Designing a minibinder against a Gluconacetobacter FMN reductase domain

How can a small protein cover greasy side chains while also satisfying the polar backbone beside them? That is the problem at this site on the NADPH-dependent FMN reductase domain-containing protein from Gluconacetobacter tumulisoli. Burying nonpolar surface is generally favorable, but an amide or carbonyl taken out of water needs a new hydrogen-bond partner.

The target sequence: MASSLPITRTSARGGFPEPVAQLRQKIATADGVLIATPEYNYSFSGILKNAIDWVSRPPDQPFKDKPVAIMGASASLFGTVRAQMHLRQVFVYLDAKLLQRPEIIVPDASHKFDAEGHLTDAATRDLLRTWLVAFEQWIRRLTP

The starting binder, 68 residues long: MSKIWIIAQGLGRPEYEDVDDGISLLSYDPDADDDETPEERAERIESRPDVPNALLALAAVEALRALR

Predicted structure:
């Protein structure tokens, strides 16, 4: 994601800024979208919200009817759960098709990754696998 | 197989990586150090909420590849 997205209006020809247009196209052509969200101030980040706001500008915003699933990890005992609840409300408005279960809420992340950044917690690895299988099945149910 | 796009806010600038039929917006942890103790890594993760998010996204990429 670019470090910031412009708040400027679209060009005189009605297009989107190039970074936004690229992201819109990638989401539009995907069969499903997975979103990993950090938690800041009990919510998801302003940068993520700004990206979603730009991508979702009419017409033909690409989240409508899109299979989506949410995950997050944090050092706290909350594992981004509050951020995830806020983000789900955004996708309610956008008419995204969120996978409801399982939930990927990963607390205590400081102890779950090795020095090279690999996930070492067996329970979390198993849950990710279950989640991805469920998401593939969700995509198939929603695709005629 | 489904084309899955993974969106993650991470520490570095976004890097494109094609994950079989998906597109990932991943970031690498540029502050990782081979000499880093587990305690030092834990402190980085605790002070930067987007680090564990990026690491989880990478774990999801790896898990998706293994399923395919």
């Amino acid at each position: 994601m670019a470090s910031s997205l412009p708040i400027t209006r679209t060009s005189a020809r009605g297009g989107f800024p190039e970074p936004v247009a690229q992201l819109r196209q990638k989401i539009a052509t995907a069969d499903g979208v997975l979103i990993a969200t950090p938690e800041y101030n009990y919510s998801f980040s302003g940068i993520l919200k700004n990206a979603i706001d730009w991508v979702s500008r009419p017409p033909d915003q690409p989240f409508k009817d899109k299979p989506v699933a949410i995950m997050g990890a944090s050092a706290s005992l909350f594992g981004t759960v509050r951020a995830q609840m806020h983000l789900r409300q955004v996708f309610v408005y956008l008419d995204a098709k969120l996978l409801q279960r399982p939930e990927i809420i990963v607390p205590d992340a400081s102890h779950k990754f090795d020095a090279e950044g690999h996930l070492t917690d067996a329970a979390t690895r198993d849950l990710l696998r279950t989640w991805l299988v469920a998401f593939e099945q969700w995509i198939r149910r929603l695709t005629p | 197989m489904s084309k899955i796009w993974i969106i993650a806010q991470g520490l570095g600038r976004p890097e494109y990586e094609d994950v079989d039929d998906g597109i990932s917006l991943l970031s690498y942890d540029p502050d990782a150090d081979d000499d880093e103790t587990p305690e030092e890594r834990a402190e980085r993760i605790e002070s930067r909420p987007d680090v564990p998010n990026a690491l989880l996204a990478l774990a999801a990429v790896e898990a998706l590849r293994a399923l395919r």

Every structure and binding effect described here comes from computation, and none has been measured. Each mutant is compared with the parent sequence, meaning the best design so far.

Q: What is the predicted binding consequence of W5F/P52A?

A: Improvement. On the binder's first strand, Phe5 keeps tryptophan's backbone hydrogen bonds to target Gly32 and Leu34 and its contacts with Leu23 and Lys26, while trading Ala30 for Ile27. In the binder's second helix, Ala52 touches only target Ala73, where proline also reaches Ser74 and Ala109. The smaller ring may fit better, or alanine may suit the helix better. Both edits carry forward.

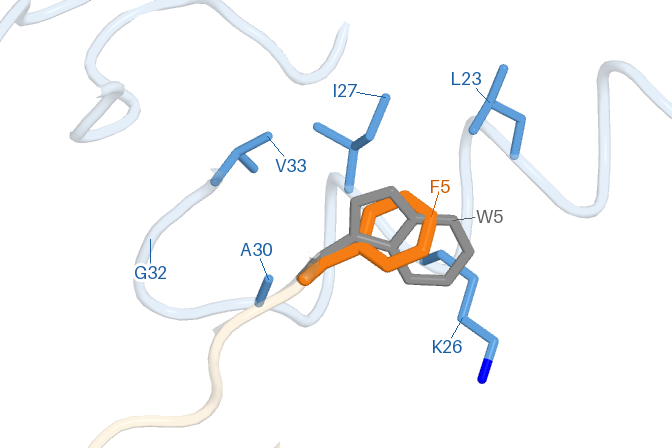
W5F beside target Leu23, Lys26, Ile27 and Ala30, with the old side chain gray, the new one orange and target residues blue. Only one of the repeated predictions is pictured each time, with dashes for its possible hydrogen bonds; the description keeps to bonds found in a majority of the models.

Q: Does L11S/R13E help or hurt predicted binding?

A: It helps greatly. Binder loop position 11 makes no lasting target contact as either residue, and Glu13 gives up arginine's faint brush with target Ala2 and Ser3. Elsewhere, binder Arg41 gains a hydrogen bond to the backbone of target Phe113, but the edited residues' own contacts do not explain the gain. Both edits join the parent sequence.

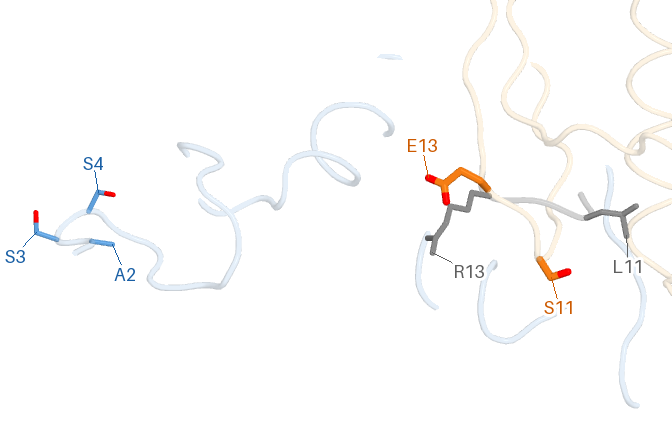
L11S/R13E, shown with target Ala2, Ser3 and Ser4.

Q: Is S2Y/A8V/Y16K/R41Y expected to bind more strongly or more weakly than the parent sequence?

A: Far more weakly. Binder Tyr2 covers more surface but loses serine's hydrogen bond to target Glu136, while binder Val8 settles against target Ala36. Lys16 gives up tyrosine's packing against target Gln22 and Lys26, and Tyr41 lacks arginine's bond to target Phe113. The added packing may not repay these losses, and the edits are dropped.

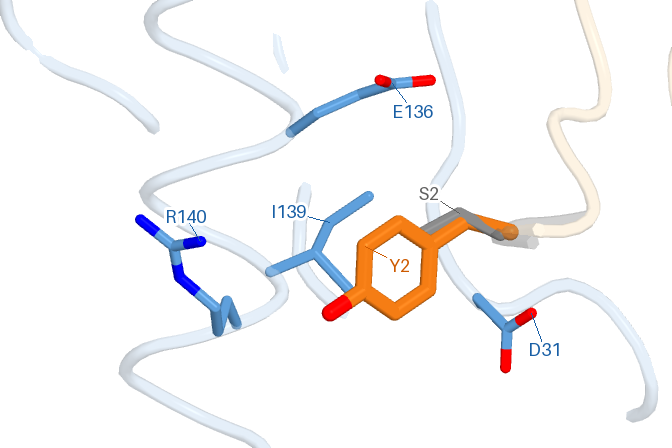
S2Y, shown with target Asp31, Glu136, Ile139 and Arg140.

Q: What is the computed binding consequence of I4T/F5Y/R41A/I45T?

A: A large decline. On the binder's strand, Thr4 keeps target Leu34 but loses Phe135, while Tyr5 retains phenylalanine's contacts. In its first helix, Ala41 lets go of target Phe113, Asp114 and Ala115, and Thr45 of target Ala109 and Ser110. Smaller or more polar side chains plausibly leave both patches poorly covered.

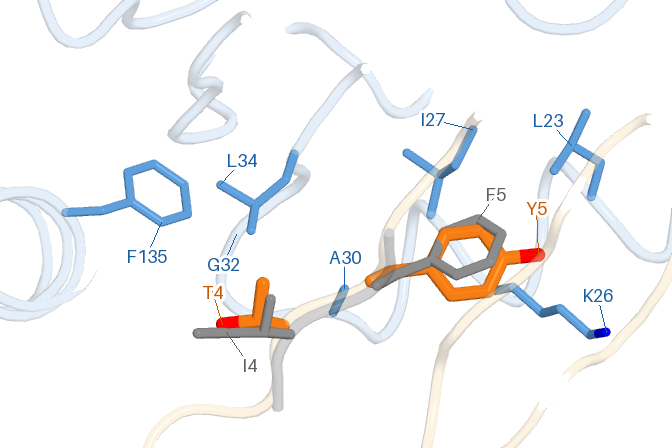
I4T/F5Y, shown with target Leu23, Lys26, Ile27, Leu34 and Phe135.

Q: Does N53Y/R68Y help or hurt modelled binding?

A: It hurts badly. Binder Asn53 lies against target Ala36, Thr37 and Pro38 and hydrogen-bonds to the backbone of Ala73. Tyrosine keeps that packing without the bond. At the binder's tail, Tyr68 loses arginine's salt bridge to target Glu136. Either polar loss could contribute.

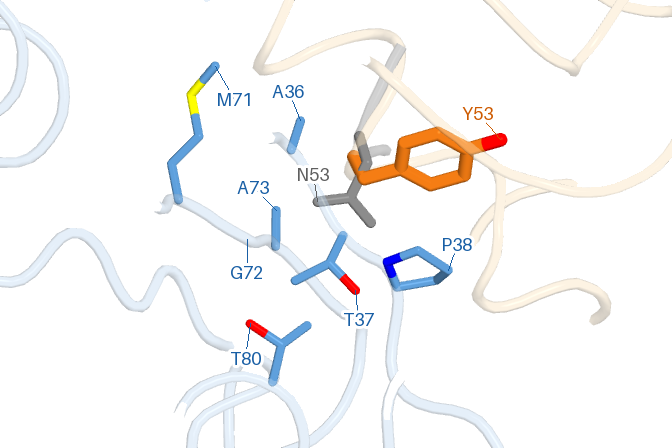
N53Y, shown with target Ala36, Thr37, Pro38 and Ala73.

Q: Is F5I/A63M predicted to be a stronger or weaker binder than the parent sequence?

A: Much weaker. Binder Ile5 preserves the strand pairing but exchanges target Leu23 and Ile27 for Ala30 and Val33. Binder Met63 reaches target Arg125, Leu128, Arg129 and Leu132, where alanine only grazes Leu132. One reading is that this extra coverage cannot make up for the missing aromatic ring.

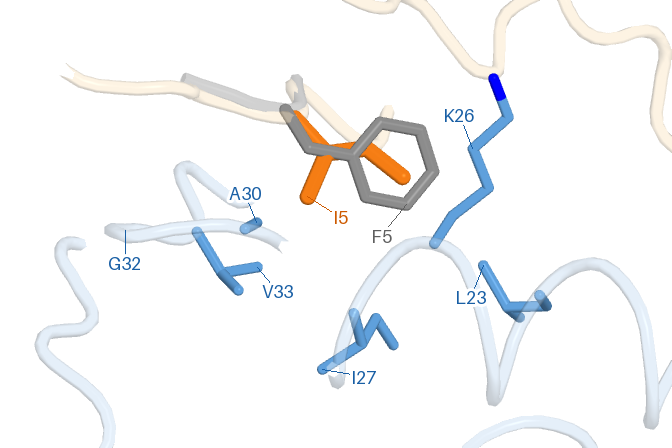
F5I, shown with target Leu23, Lys26, Ile27, Ala30 and Val33.

Q: How would you sum up the predicted effect of I45V/L64N on binding?

A: A steep decline. Binder Val45 still meets target Ala109 and Ser110, but Asn64 in the second helix scarcely reaches target Leu132, against which leucine rests. The salt bridge from binder Arg68 also disappears. A polar amide facing a hydrophobic partner is a likely cost, though it is not tested alone.

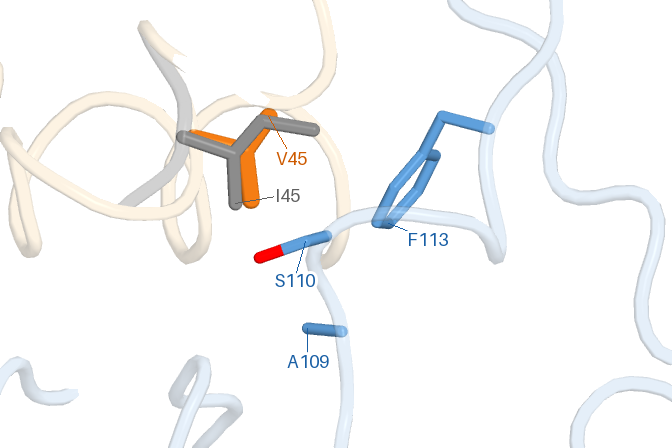
I45V, shown with target Ala109, Ser110 and Phe113.

Q: Is I45V/N53R expected to help or hurt binding?

A: It hurts severely. This time binder Val45 loses hold of target Ala109 and Ser110. Binder Arg53 stays against target Thr37 and Pro38 but loses Ala36 and the hydrogen bond to Ala73. A long, charged side chain probably fits poorly so close to the target's backbone.

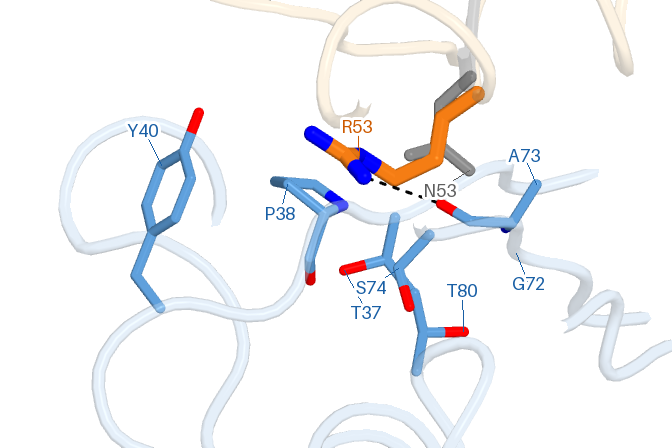
N53R, shown with target Thr37, Pro38, Tyr40 and Ala73.

Q: Does S2T/Y16W give a stronger or weaker predicted binder?

A: Far weaker. Binder Thr2 keeps target Ile139 and adds Asp31, but despite its hydroxyl it loses the hydrogen bond to Glu136. On the binder's second strand, Trp16 keeps target Gln22 and Lys26 and adds Leu23. The lost bond may matter, but these contacts hardly account for so large a drop.

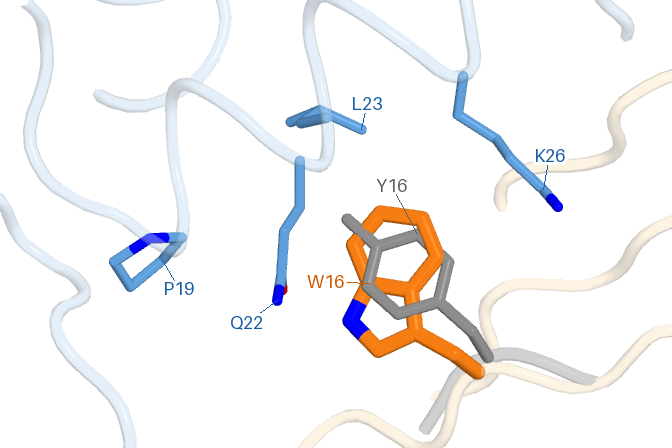
Y16W, shown with target Pro19, Gln22, Leu23 and Lys26.

Q: What is the modelled binding consequence of F5T/L56F?

A: Decline. Binder Thr5 gains a hydrogen bond to the backbone of target Lys26 but leaves Leu23 and Ile27. Binder Phe56 keeps leucine's partners, target Met71, Gly72, Val106 and Leu128, and adds Ala73, Ile104 and Phe113. Losing the ring at position 5 may again be costly, so the worth of Phe56 remains uncertain.

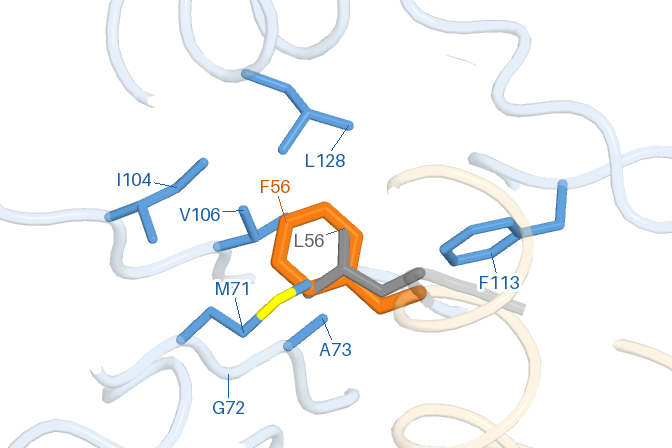
L56F, shown with target Met71, Ile104, Val106, Phe113 and Leu128.

Q: Does Y16L/R41Y/P49V/N53A help or hurt computed binding?

A: It hurts a great deal. Binder Leu16 keeps target Lys26 but loses Gln22, while Val49 rests on target Tyr40 as proline does. Binder Tyr41 and Ala53 give up hydrogen bonds to the backbone of target Phe113 and Ala73, respectively. Alanine retains asparagine's packing partners, so it may cover polar backbone without satisfying it.

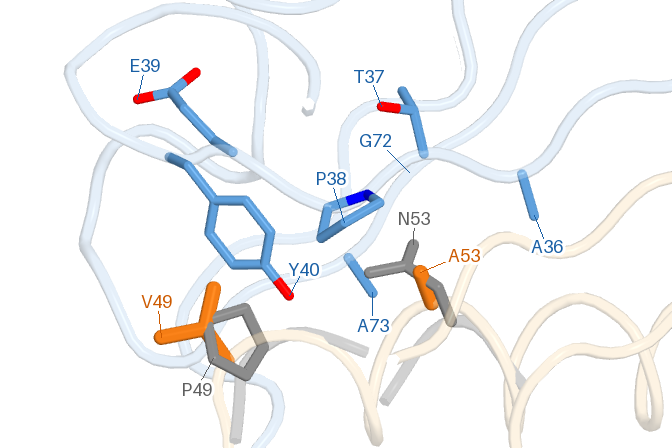
P49V/N53A, shown with target Ala36, Thr37, Pro38, Tyr40 and Ala73.

Q: Is N53S/L55V modelled as a stronger or weaker binder than the parent sequence?

A: Weaker. Binder Ser53 still hydrogen-bonds to target backbone, at Thr37 instead of Ala73. Binder Val55 keeps target Phe113 but falls short of Gly117, and binder Arg41 loses its bond to Phe113. The shorter side chains may fill this surface less well. The parent sequence still carries only W5F/L11S/R13E/P52A.

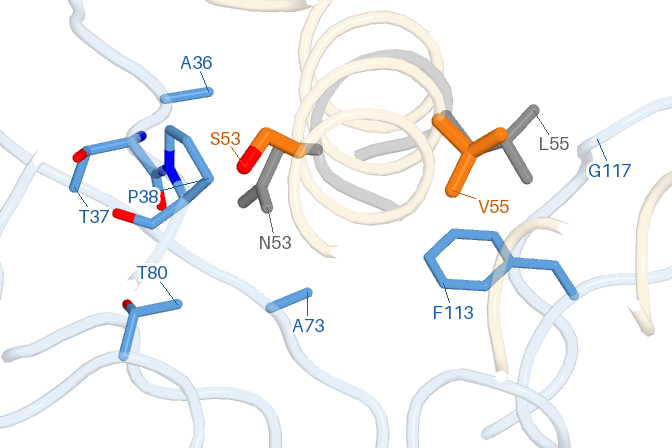
N53S/L55V, shown with target Thr37, Ala73, Phe113 and Gly117.

Q: Which word describes the predicted effect of E15R/S27I/Y28W/R48N on binding?

A: Improvement. Binder positions 15, 27 and 28 have no persistent target contact before or after, and Asn48, in a loop, only begins to skim target Tyr40. Elsewhere, binder Glu46 and Asp50 gain hydrogen bonds to target Ser110 and Tyr40, respectively, while binder Gln9 and Asn53 lose theirs to target Ser45 and Ala73. The benefit may be indirect, through the binder's shape or seating, and no single edit can claim it. All four carry forward.

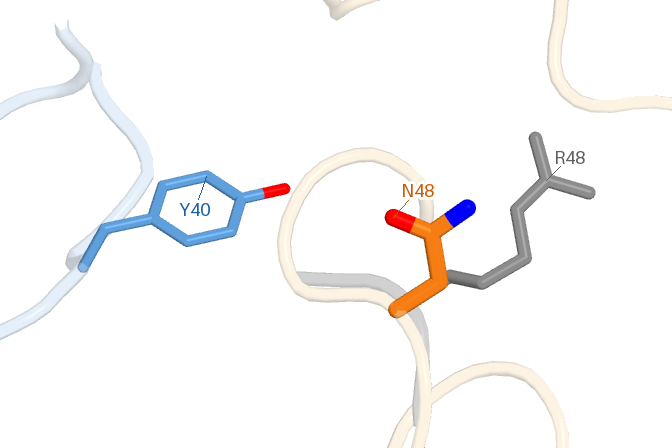
R48N, shown with target Tyr40.

Q: Does I45N/P49F help or hurt predicted binding?

A: It hurts. Binder Asn45 loses isoleucine's contacts with target Ala109 and Ser110. Binder Phe49 takes up those residues and target Phe113, but abandons target Tyr40, proline's partner. The ring seems to fill one vacancy by opening another.

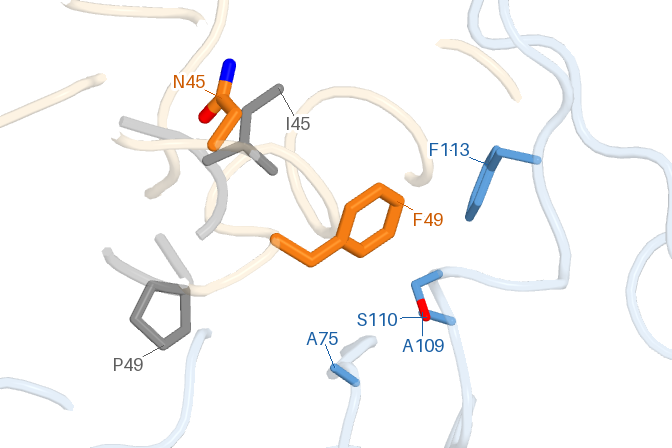
I45N/P49F, with the old binder laid onto the new pose, beside target Ala75, Ala109, Ser110 and Phe113.

Q: Is A63M/L67M expected to be a stronger or weaker binder than the parent sequence?

A: Weaker. Binder Met63 again spreads over target Arg125, Leu128, Arg129 and Leu132, well beyond alanine's reach. Binder Met67 keeps target Leu132 and Val133 but loses leucine's contact with Arg129. Two flexible side chains a helical turn apart may crowd each other or be costly to hold still.

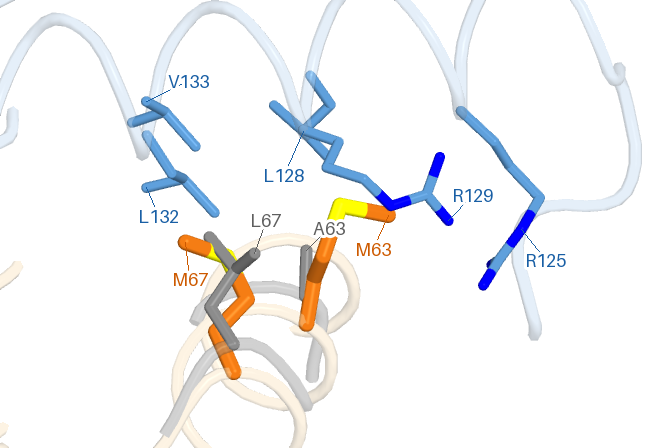
A63M/L67M, shown with target Arg125, Leu128, Arg129, Leu132 and Val133.

Q: What is the computed binding consequence of S2R/K3R?

A: Essentially none. Binder Arg2 replaces serine's hydrogen bond to target Glu136 with a salt bridge, while binder Arg68 loses its own bridge to that residue, so the changes may cancel. Binder Arg3, like lysine, bonds to target Asp31 and Gly32 through its backbone. The parent sequence stays as it is.

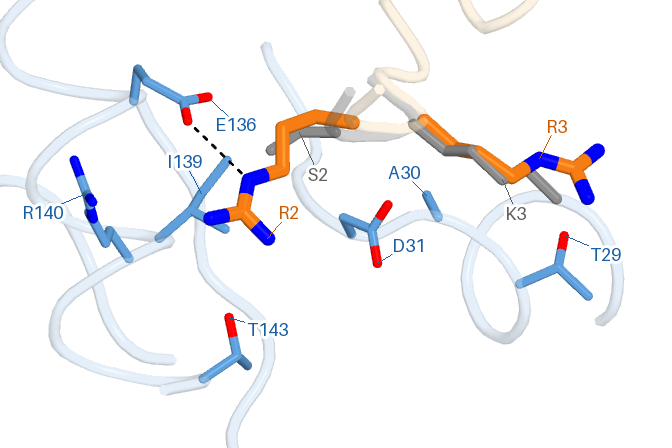
S2R/K3R, shown with target Asp31, Glu136, Ile139 and Arg140.

The best design overall carries W5F/L11S/R13E/E15R/S27I/Y28W/R48N/P52A. It is predicted to bind far better than the start, and its interface is modelled with confidence.

Its sequence: MSKIFIIAQGSGEPRYEDVDDGISLLIWDPDADDDETPEERAERIESNPDVANALLALAAVEALRALR

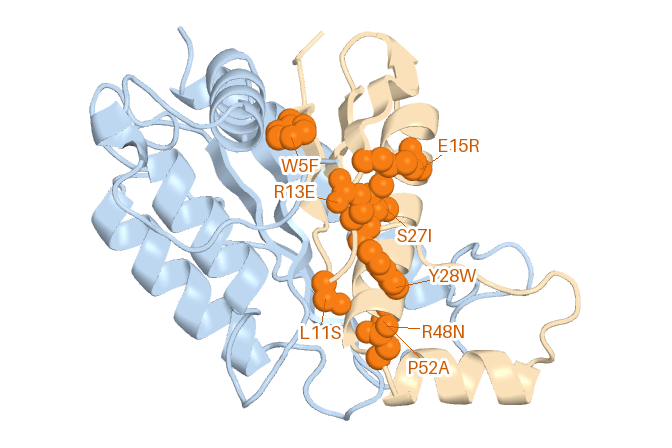
The whole final complex, with the target pale blue, the binder pale orange and side chains that differ from the start as orange spheres.

What does this target want? Because the edits come in groups, each preference is an inference. The predictions favor a binder strand whose backbone, at positions 3, 5 and 7, pairs with target Asp31, Gly32, Leu34 and Ala36. They favor phenylalanine at binder position 5, against target Leu23, Lys26 and Ile27, with isoleucines around it. Binder Ser2 supplies a small hydrogen-bond donor for target Glu136, and Tyr16 a ring for target Gln22 and Lys26.

Along the binder's helices, the predictions favor Arg41 and Asn53 as hydrogen-bond partners for target backbone, Ile45 against target Ala109 and Ser110, and Pro49 against target Tyr40. Leucines at binder positions 55, 56, 64 and 67 cover the nonpolar surface around target Phe113, Met71 and Leu132. The predictions disfavor mutants that replace Asn53, remove the ring at position 5 or put polar groups on hydrophobic patches, and added bulk at the interface does not rescue them. They favor keeping those interface features while varying positions that make little or no contact with the target.